# Designing a minibinder against a bacterial metal-sulfur cluster assembly factor

The target is a bacterial metal-sulfur cluster assembly factor, or possibly one domain of it, and the binder is a helical protein of 82 residues.

Target sequence: MDTVREALRSVVDPELHLNIVDLGLIYSIKESAPGKVHITMTLTTPGCPVGSAILQAVERVVEQLPGIEEVDVELTFEPRWTPEFITDEGRRFLNML

Starting design: SKEIDEKLKELLKKLVKEGSLEALEEIEEFIKEQIKKNPDYGKEFFDVYYDFYEEYSDELDGAQKSLFHLLDTIIIRLSVRN

Folding the sequences together gives this model.
């Protein structure tokens, strides 16, 4: 699943300019069966106007990976996202801007 | 604290009612003051904000949602500063 996580780094929040992995939006990546990937993720707020575009980009990026037949993206707010989920690299990036 | 949470809710209601950059700036200044006193305040902001959004989401139009997203971005940047 590291390949999926690395591909997800190409998906960027358009306002923060930070990839969604370092923003802490990916809660889990699991393979339920060969080539079937289940991604559990969140958004920074429930009403995020770019949320649907982010979810679509996640699906698109992972579907295009070799050996992936099916991608299921689950949006959850349990737990609610908090700034503490931002990675150390994400914090360094945001402080540079 | 309960007093800080209620003040934040009051400011959020004002932002919904007025939809103005002045209302947004008032919230930003309030948050800056709270972060100065408690560097971890950003977490409390998002808890209050989530509860507020759930209560008022059906009443928000697209422009109001954009103002809230702008506020979200500002608070995230304030919360990660050294």
């Amino acid at each position: 699943m590291d390949t999926v996580r690395e591909a997800l780094r190409s998906v960027v929040d358009p306002e923060l300019h930070l990839n969604i992995v370092d923003l802490g939006l990916i809660y889990s990546i699991k393979e339920s069966a060969p080539g079937k990937v289940h991604i559990t993720m969140t958004l920074t707020t429930p009403g995020c106007p770019v949320g649907s575009a982010i979810l679509q980009a996640v699906e698109r990026v992972v579907e295009q990976l070799p050996g992936i037949e099916e991608v299921d993206v689950e949006l959850t707010f349990e737990p609610r996202w908090t700034p503490e989920f931002i990675t150390d690299e994400g914090r360094r990036f945001l402080n540079m801007l | 604290s309960k007093e800080i949470d209620e003040k934040l809710k009051e400011l959020l209601k004002k932002l919904v009612k007025e939809g103005s950059l002045e209302a947004l700036e008032e919230i930003e200044e309030f948050i800056k003051e709270q972060i100065k006193k408690n560097p971890d305040y950003g977490k409390e902001f998002f808890d209050v904000y989530y509860d507020f959004y759930e209560e008022y989401s059906d009443e928000l139009d697209g422009a109001q949602k954009s103002l809230f997203h702008l506020l979200d971005t500002i608070i995230i940047r304030l919360s990660v500063r050294n």

The starting design meets the target with its third and fourth helices. On helix 3, F46 rests against the target's T45, W81 and P83, while Y50 and Y53 cover the target loop running from T44 to G47. The binder's D51 and E54 form salt bridges with target R80, and its K43 pairs with target E84. On helix 4, D72 hydrogen bonds to target T44, I76 nestles against the target's L16, T44 and W81, and V80 reaches the target helix carrying R91, L94 and N95.

Each design below mutates the running best, initially this starting design, and is compared with it. All structures are models, and every effect on binding comes from a calculation on the interface, not from an experiment.

1. The first design makes H69N on helix 4, and the predicted effect is neutral. The histidine touches the target's E15 and P49, whereas the smaller asparagine reaches only P49. This suggests that the contact with E15 is worth little. The starting design remains the running best.

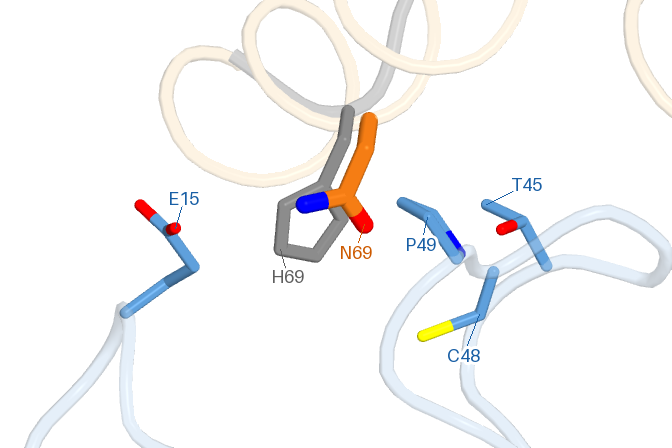
H69N beside target E15 and P49, with the old side chain in gray, the new one in orange and target residues in blue. In every panel, a dashed line is a polar contact in that particular model; the text follows the consensus of the predictions, so the two can differ.

2. Y50R and D51V come together on helix 3, with a negative predicted effect. The tyrosine lies over the target's T44, T45, P46 and R80 and hydrogen bonds to the T44 backbone. Arginine finds the target's W81 backbone instead, but brings a positive charge close to target R80 just as valine removes a salt bridge to it. Charge repulsion is a plausible cause, and neither mutation is kept.

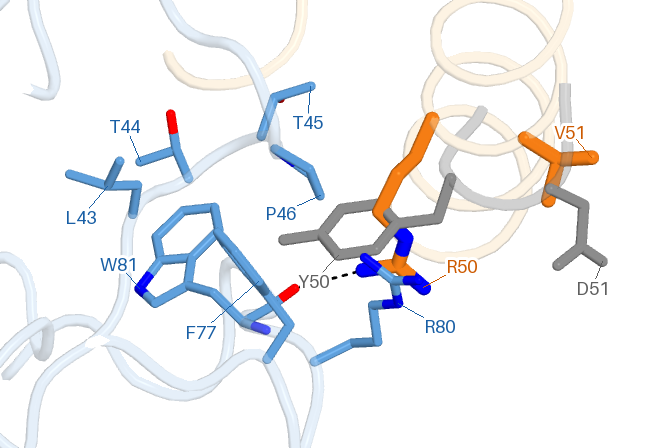
Y50R and D51V near the target's T44, P46, R80 and W81.

3. With D72E and I76F on helix 4, the predicted effect is strongly negative. D72 had hydrogen bonded to target T44, and I76 had fitted against the target's L16, T44 and W81. Both replacements are larger and may crowd the middle of the interface, but the model cannot place this binder reliably, so there are no new contacts to interpret. Both are dropped.

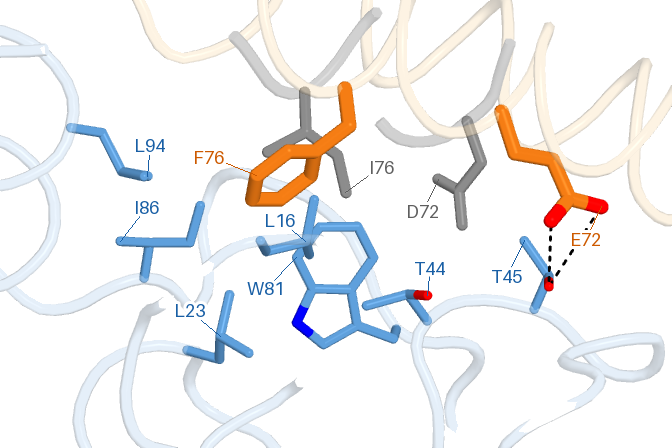
I76F and D72E with the target's L16, T44, T45 and W81.

4. R81E reverses a charge in the binder's C-terminal tail, and the predicted effect is negligible. Arginine and glutamate alike only graze target N95, so the charge here seems to matter little. The running best is unchanged.

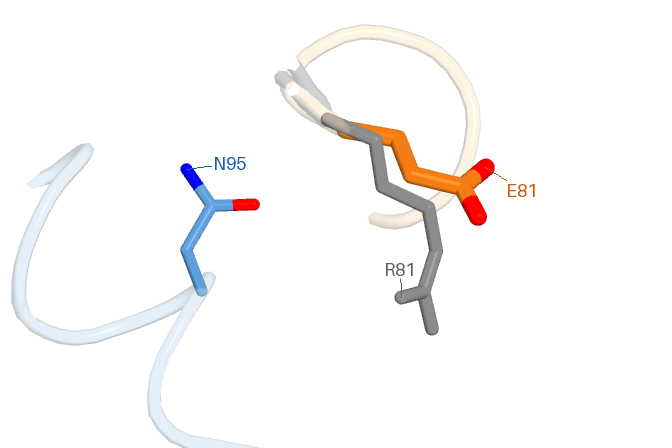
R81E next to target N95.

5. For D72N on helix 4, the predicted effect is positive. Asparagine keeps the contact with target T45 but loses the hydrogen bond to T44, while the binder's Y49 picks up target P46. The two side chains are nearly the same shape, so the benefit probably comes from removing a charge: a carboxylate is costly to shield from water beside uncharged threonines. This design becomes the running best.

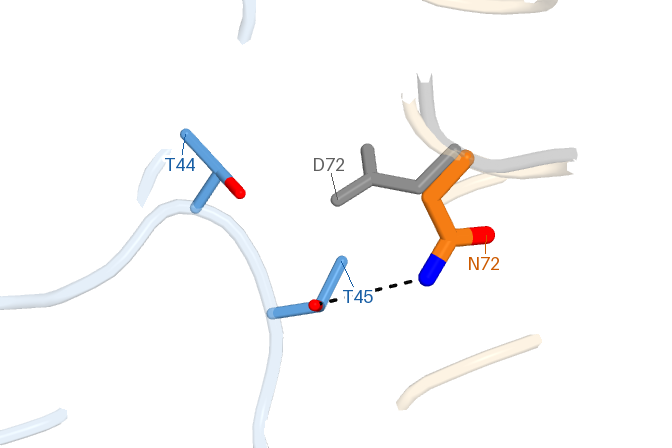
D72N beside the target's T44 and T45.

6. Next comes Y53M on helix 3, whose predicted effect is neutral. The tyrosine ring covers the target's P46 and G47, while methionine only brushes P46. Nearby contacts reshuffle, with the binder's E54 gaining target P46 and Y50 gaining T45, which may make up for the loss. Tyrosine stays.

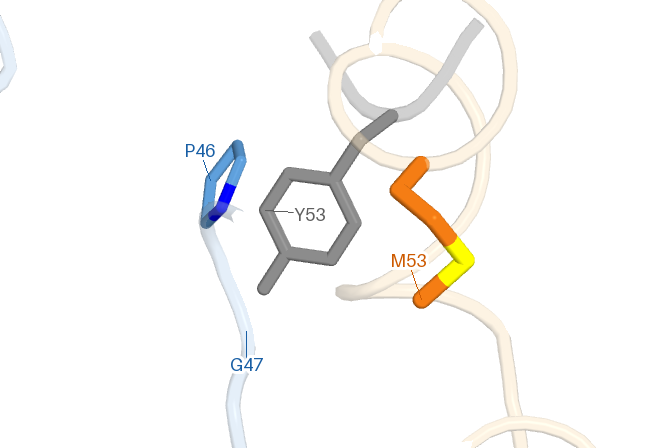
Y53M at the target's P46 and G47.

7. K43F, Y50W and D51E all change helix 3, and their predicted effect is strongly negative. Phenylalanine adds target P83 to the lysine's contact with E84, and tryptophan meets the same target residues as the tyrosine: P46, F77 and R80. The clearest loss is at position 51, where the longer glutamate fails to keep the salt bridge with target R80. That may contribute, though the added bulk could too. None is carried forward.

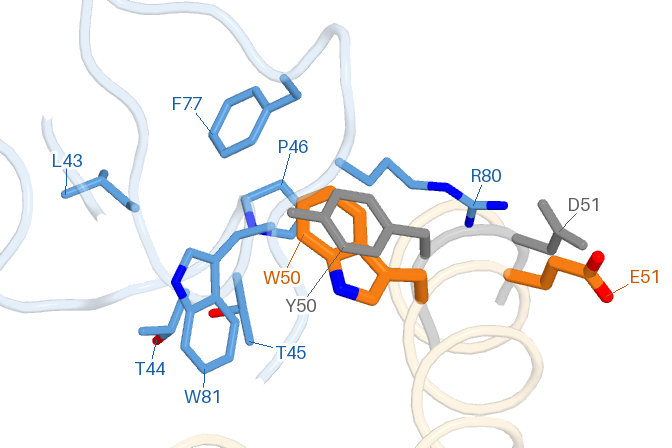
Y50W and D51E near the target's P46, F77 and R80.

8. The predicted effect of Y49L with Y50I, neighbors on helix 3, is negative. Leucine gives up Y49's contacts with the target's T45 and P46. Isoleucine lies against the target's T45, P46 and R80 but no longer reaches F77, and the binder's Y53 also slips off P46. Trading both rings for shorter side chains probably leaves this loop less well covered. The running best stands.

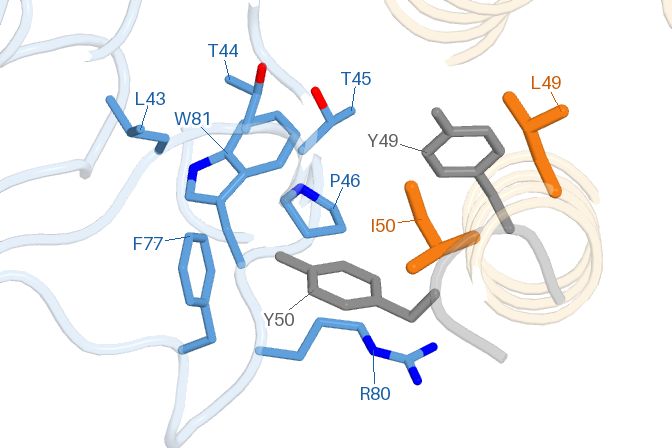
Y50I and Y49L with the target's T45, P46, F77 and R80.

9. T73M on helix 4 is paired with N82L at the binder's C-terminus, and the predicted effect is negative by a wide margin. Methionine touches the target's E15 and L16, as threonine did, and neither residue at position 82 engages the target consistently. The binder's H69 even gains a hydrogen bond to target E15, although Y49 loses P46. These contacts do not explain so large a drop. Both mutations are discarded.

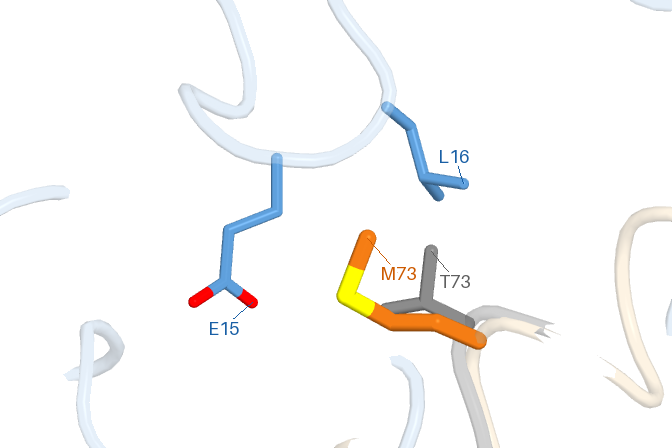
T73M beside the target's E15 and L16.

10. This design combines K43L on helix 3, S66Q on helix 4 and R81A in the tail, for a positive predicted effect. Leucine keeps the lysine's contact with target E84 and adds P83, whose nonpolar ring suits it. Position 66 loses a faint touch on target P49, position 81 still skims N95, and the binder's N72 gains a hydrogen bond to target T44. Leucine is a plausible contributor, but its share cannot be separated. All three enter the running best.

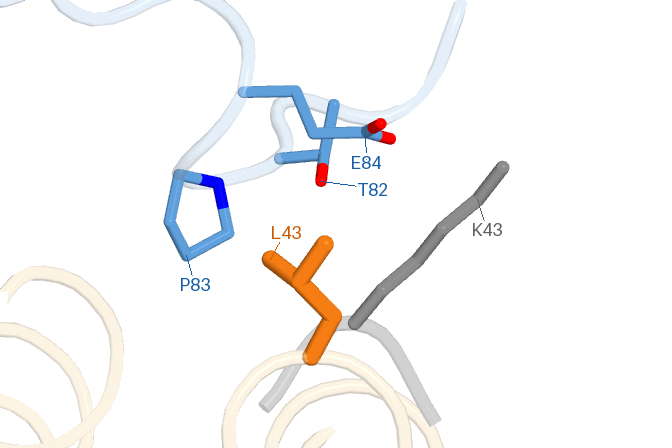
K43L against the target's P83 and E84.

11. F46Y and E54N on helix 3, together with V80F on helix 4, have a strongly negative predicted effect. Tyrosine adds a hydrogen bond to the target's T44 backbone, but asparagine loses the salt bridge to target R80. Phenylalanine spreads across the target's P83, I86, R91 and L94, while the backbone hydrogen bond from position 80 to N95 disappears. The binder's S79 also leaves target P83, so the ring may be pushing the helix end away. Nothing is kept.

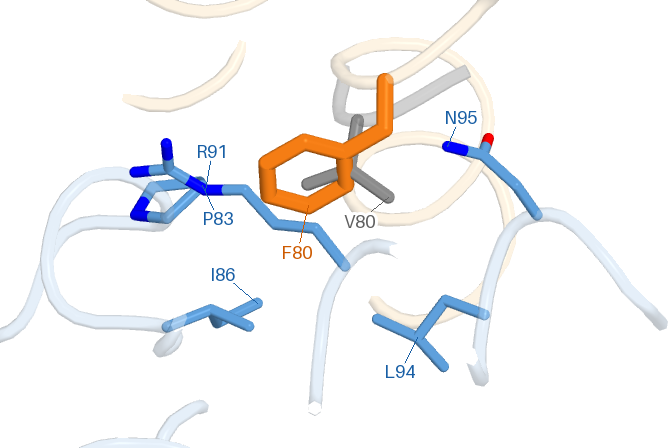
V80F among the target's P83, I86, R91, L94 and N95.

12. S79M, alone on helix 4, has a large negative predicted effect. Both side chains touch target P83, but with methionine present the binder's L43 loses that proline and F46 loses target W81. The longer side chain seems to wedge into space that its neighbors need, and new contacts around the target's T45 and P46 do not compensate. Serine stays.

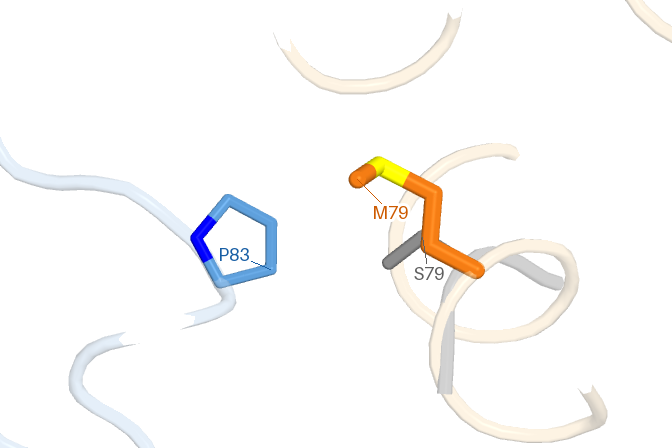
S79M next to target P83.

13. Y50H and E54V on helix 3 are joined by V80R on helix 4, and the predicted effect is strongly negative. Histidine hydrogen bonds to target R80 but abandons T45 and P46. Valine at 54 loses the salt bridge to that arginine, although the binder's D47 forms one. The new arginine at binder position 80 holds neither target L94 nor N95. With losses on both helices, no single mutation can be blamed, and all are dropped.

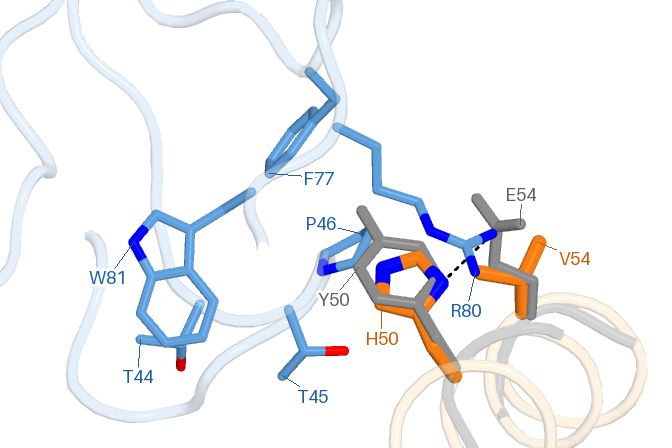
Y50H and E54V near the target's T45, P46 and R80.

14. A81L enlarges a residue in the binder's tail, and the predicted effect is neutral. Leucine, like alanine, makes only glancing contact with target N95, and the binder's R77 loses target L16 without apparent cost. Position 81 looks too peripheral for extra nonpolar surface to help, so alanine remains.

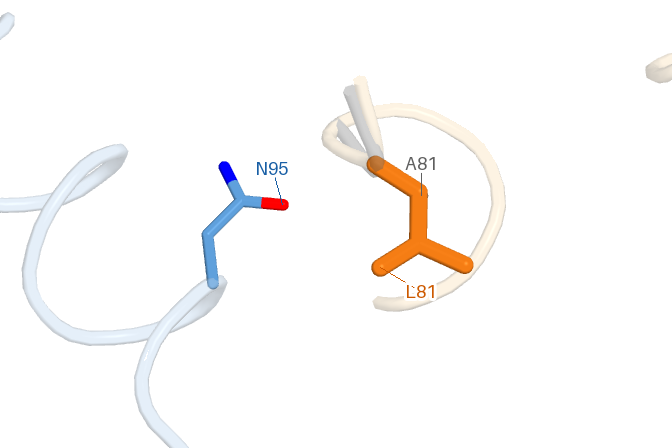
A81L beside target N95.

15. Y50M on helix 3 is combined with A81L, and the predicted effect is negligible. Methionine preserves the tyrosine's contacts with the target's T45, P46 and R80, while leucine again only skims N95. Since A81L is neutral by itself, methionine appears to be an adequate substitute, perhaps because it is long and flexible enough to cover the same surface. The running best does not change.

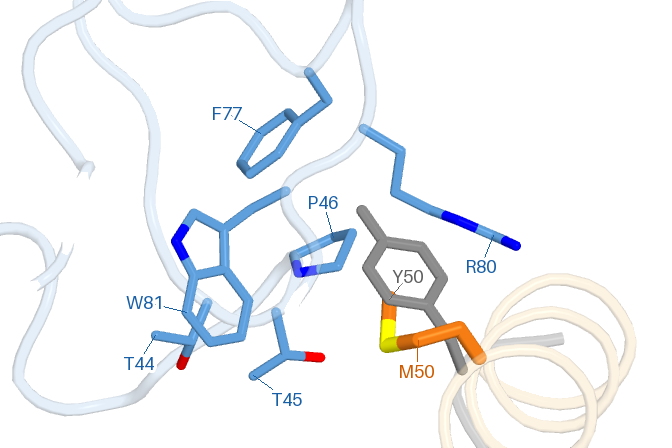
Y50M over the target's T45, P46 and R80.

16. With Y50F on helix 3 and N72D on helix 4, the predicted effect is strongly negative. Phenylalanine keeps the target's P46 and R80 and trades T45 for F77. Aspartate shifts the hydrogen bond at position 72 from target T44 to T45 and restores the charge removed in design 5. That earlier result makes aspartate a likely culprit, though losing the tyrosine hydroxyl may add to the cost. Neither is retained.

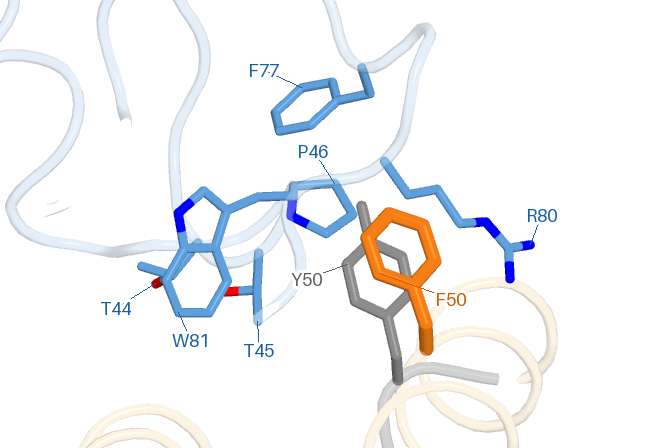
Y50F with the target's T45, P46, F77 and R80.

17. Y49H on helix 3 and H69A on helix 4 give a positive predicted effect. Position 49 gives up a marginal contact with target T45, and alanine keeps target P49 while letting go of E15. The gains lie elsewhere: the binder's D47 forms a salt bridge with target R80, Y53 meets P46, and N72 meets T45. Smaller side chains may let the helices settle closer, although shrinking position 69 to asparagine was neutral in design 1. Both mutations join the running best.

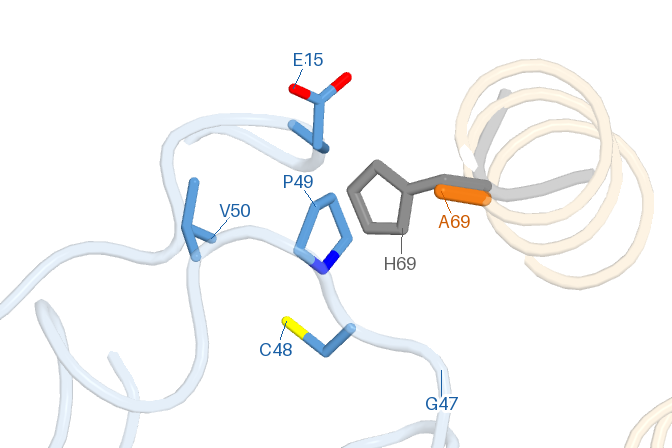
H69A near the target's E15 and P49.

18. For S79V on helix 4, the predicted effect is negative. Valine still touches target P83, but the binder's R77 loses both its hydrogen bond to the target's L94 backbone and its contact with L97. The salt bridge from the binder's E54 to target R80 also breaks. As with methionine, extra bulk here seems to disturb contacts elsewhere, and serine is kept.

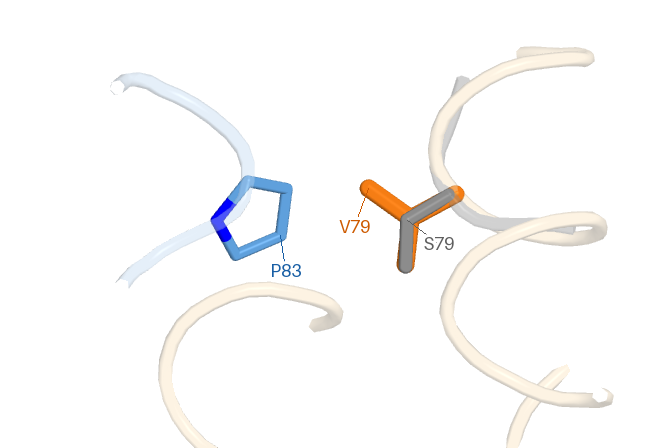
S79V against target P83.

19. F46T on helix 3 comes with V80Y on helix 4, and the predicted effect is strongly negative. Threonine keeps target P83 but cannot reach W81. Tyrosine touches the target's I86, R91 and L94 and hydrogen bonds to the P83 backbone. However, the bonds from binder position 80 to target N95 and from R77 to the L94 backbone are lost, and S79 leaves P83. This echoes the displacement suspected with V80F, though the missing ring at 46 could matter as much. Both are rejected.

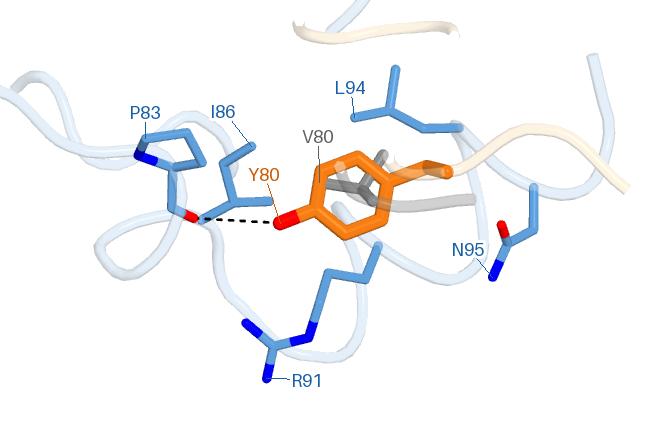
V80Y among the target's P83, I86, R91, L94 and N95.

The best design overall is design 17, which carries K43L, Y49H, S66Q, H69A, D72N and R81A. Its interface is modelled with confidence, and its predicted binding is far better than that of the starting design.

Final design: SKEIDEKLKELLKKLVKEGSLEALEEIEEFIKEQIKKNPDYGLEFFDVHYDFYEEYSDELDGAQKQLFALLNTIIIRLSVAN

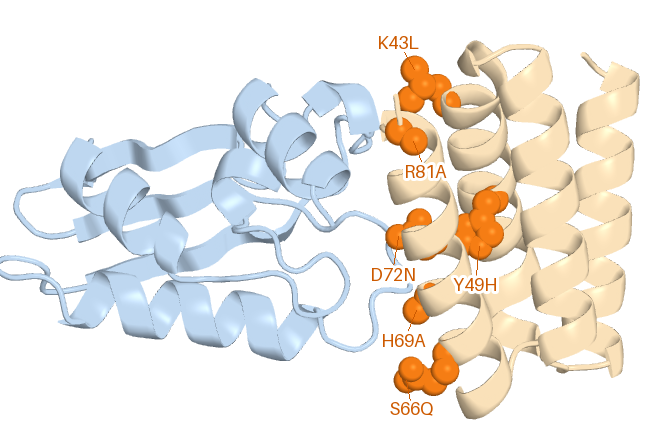
The final complex, with the target in pale blue, the binder in pale orange and the side chains that differ from the start as orange spheres.

So what does this target want from a binder? The predictions favor nonpolar side chains over its prolines and W81. The binder's L43 and F46 cover target P83, F46 and I76 meet W81, and I76 also reaches L16 and T44. Tyrosines at 50 and 53 cover target P46, with methionine tolerated at either position.

Charge needs careful placement. The favored design surrounds target R80 with the acidic D47, D51 and E54, and every design that alters 51 or 54 fares worse, though always alongside other mutations. A positive charge at neighboring position 50 looks best avoided. At position 72, facing the target's T44 and T45, the predictions prefer neutral asparagine to aspartate.

Along helix 4, they favor compact side chains: alanine at 69, threonine at 73, serine at 79 and valine at 80. This arrangement leaves the binder's R77 able to hydrogen bond to the target's L94 backbone, and the backbone of V80 and N82 to target N95. The case against bulk is clearest at 79, where single mutations show the predicted cost, while larger residues at 73, 76 and 80 appear only in unfavorable combinations. Position 81 seems free to vary.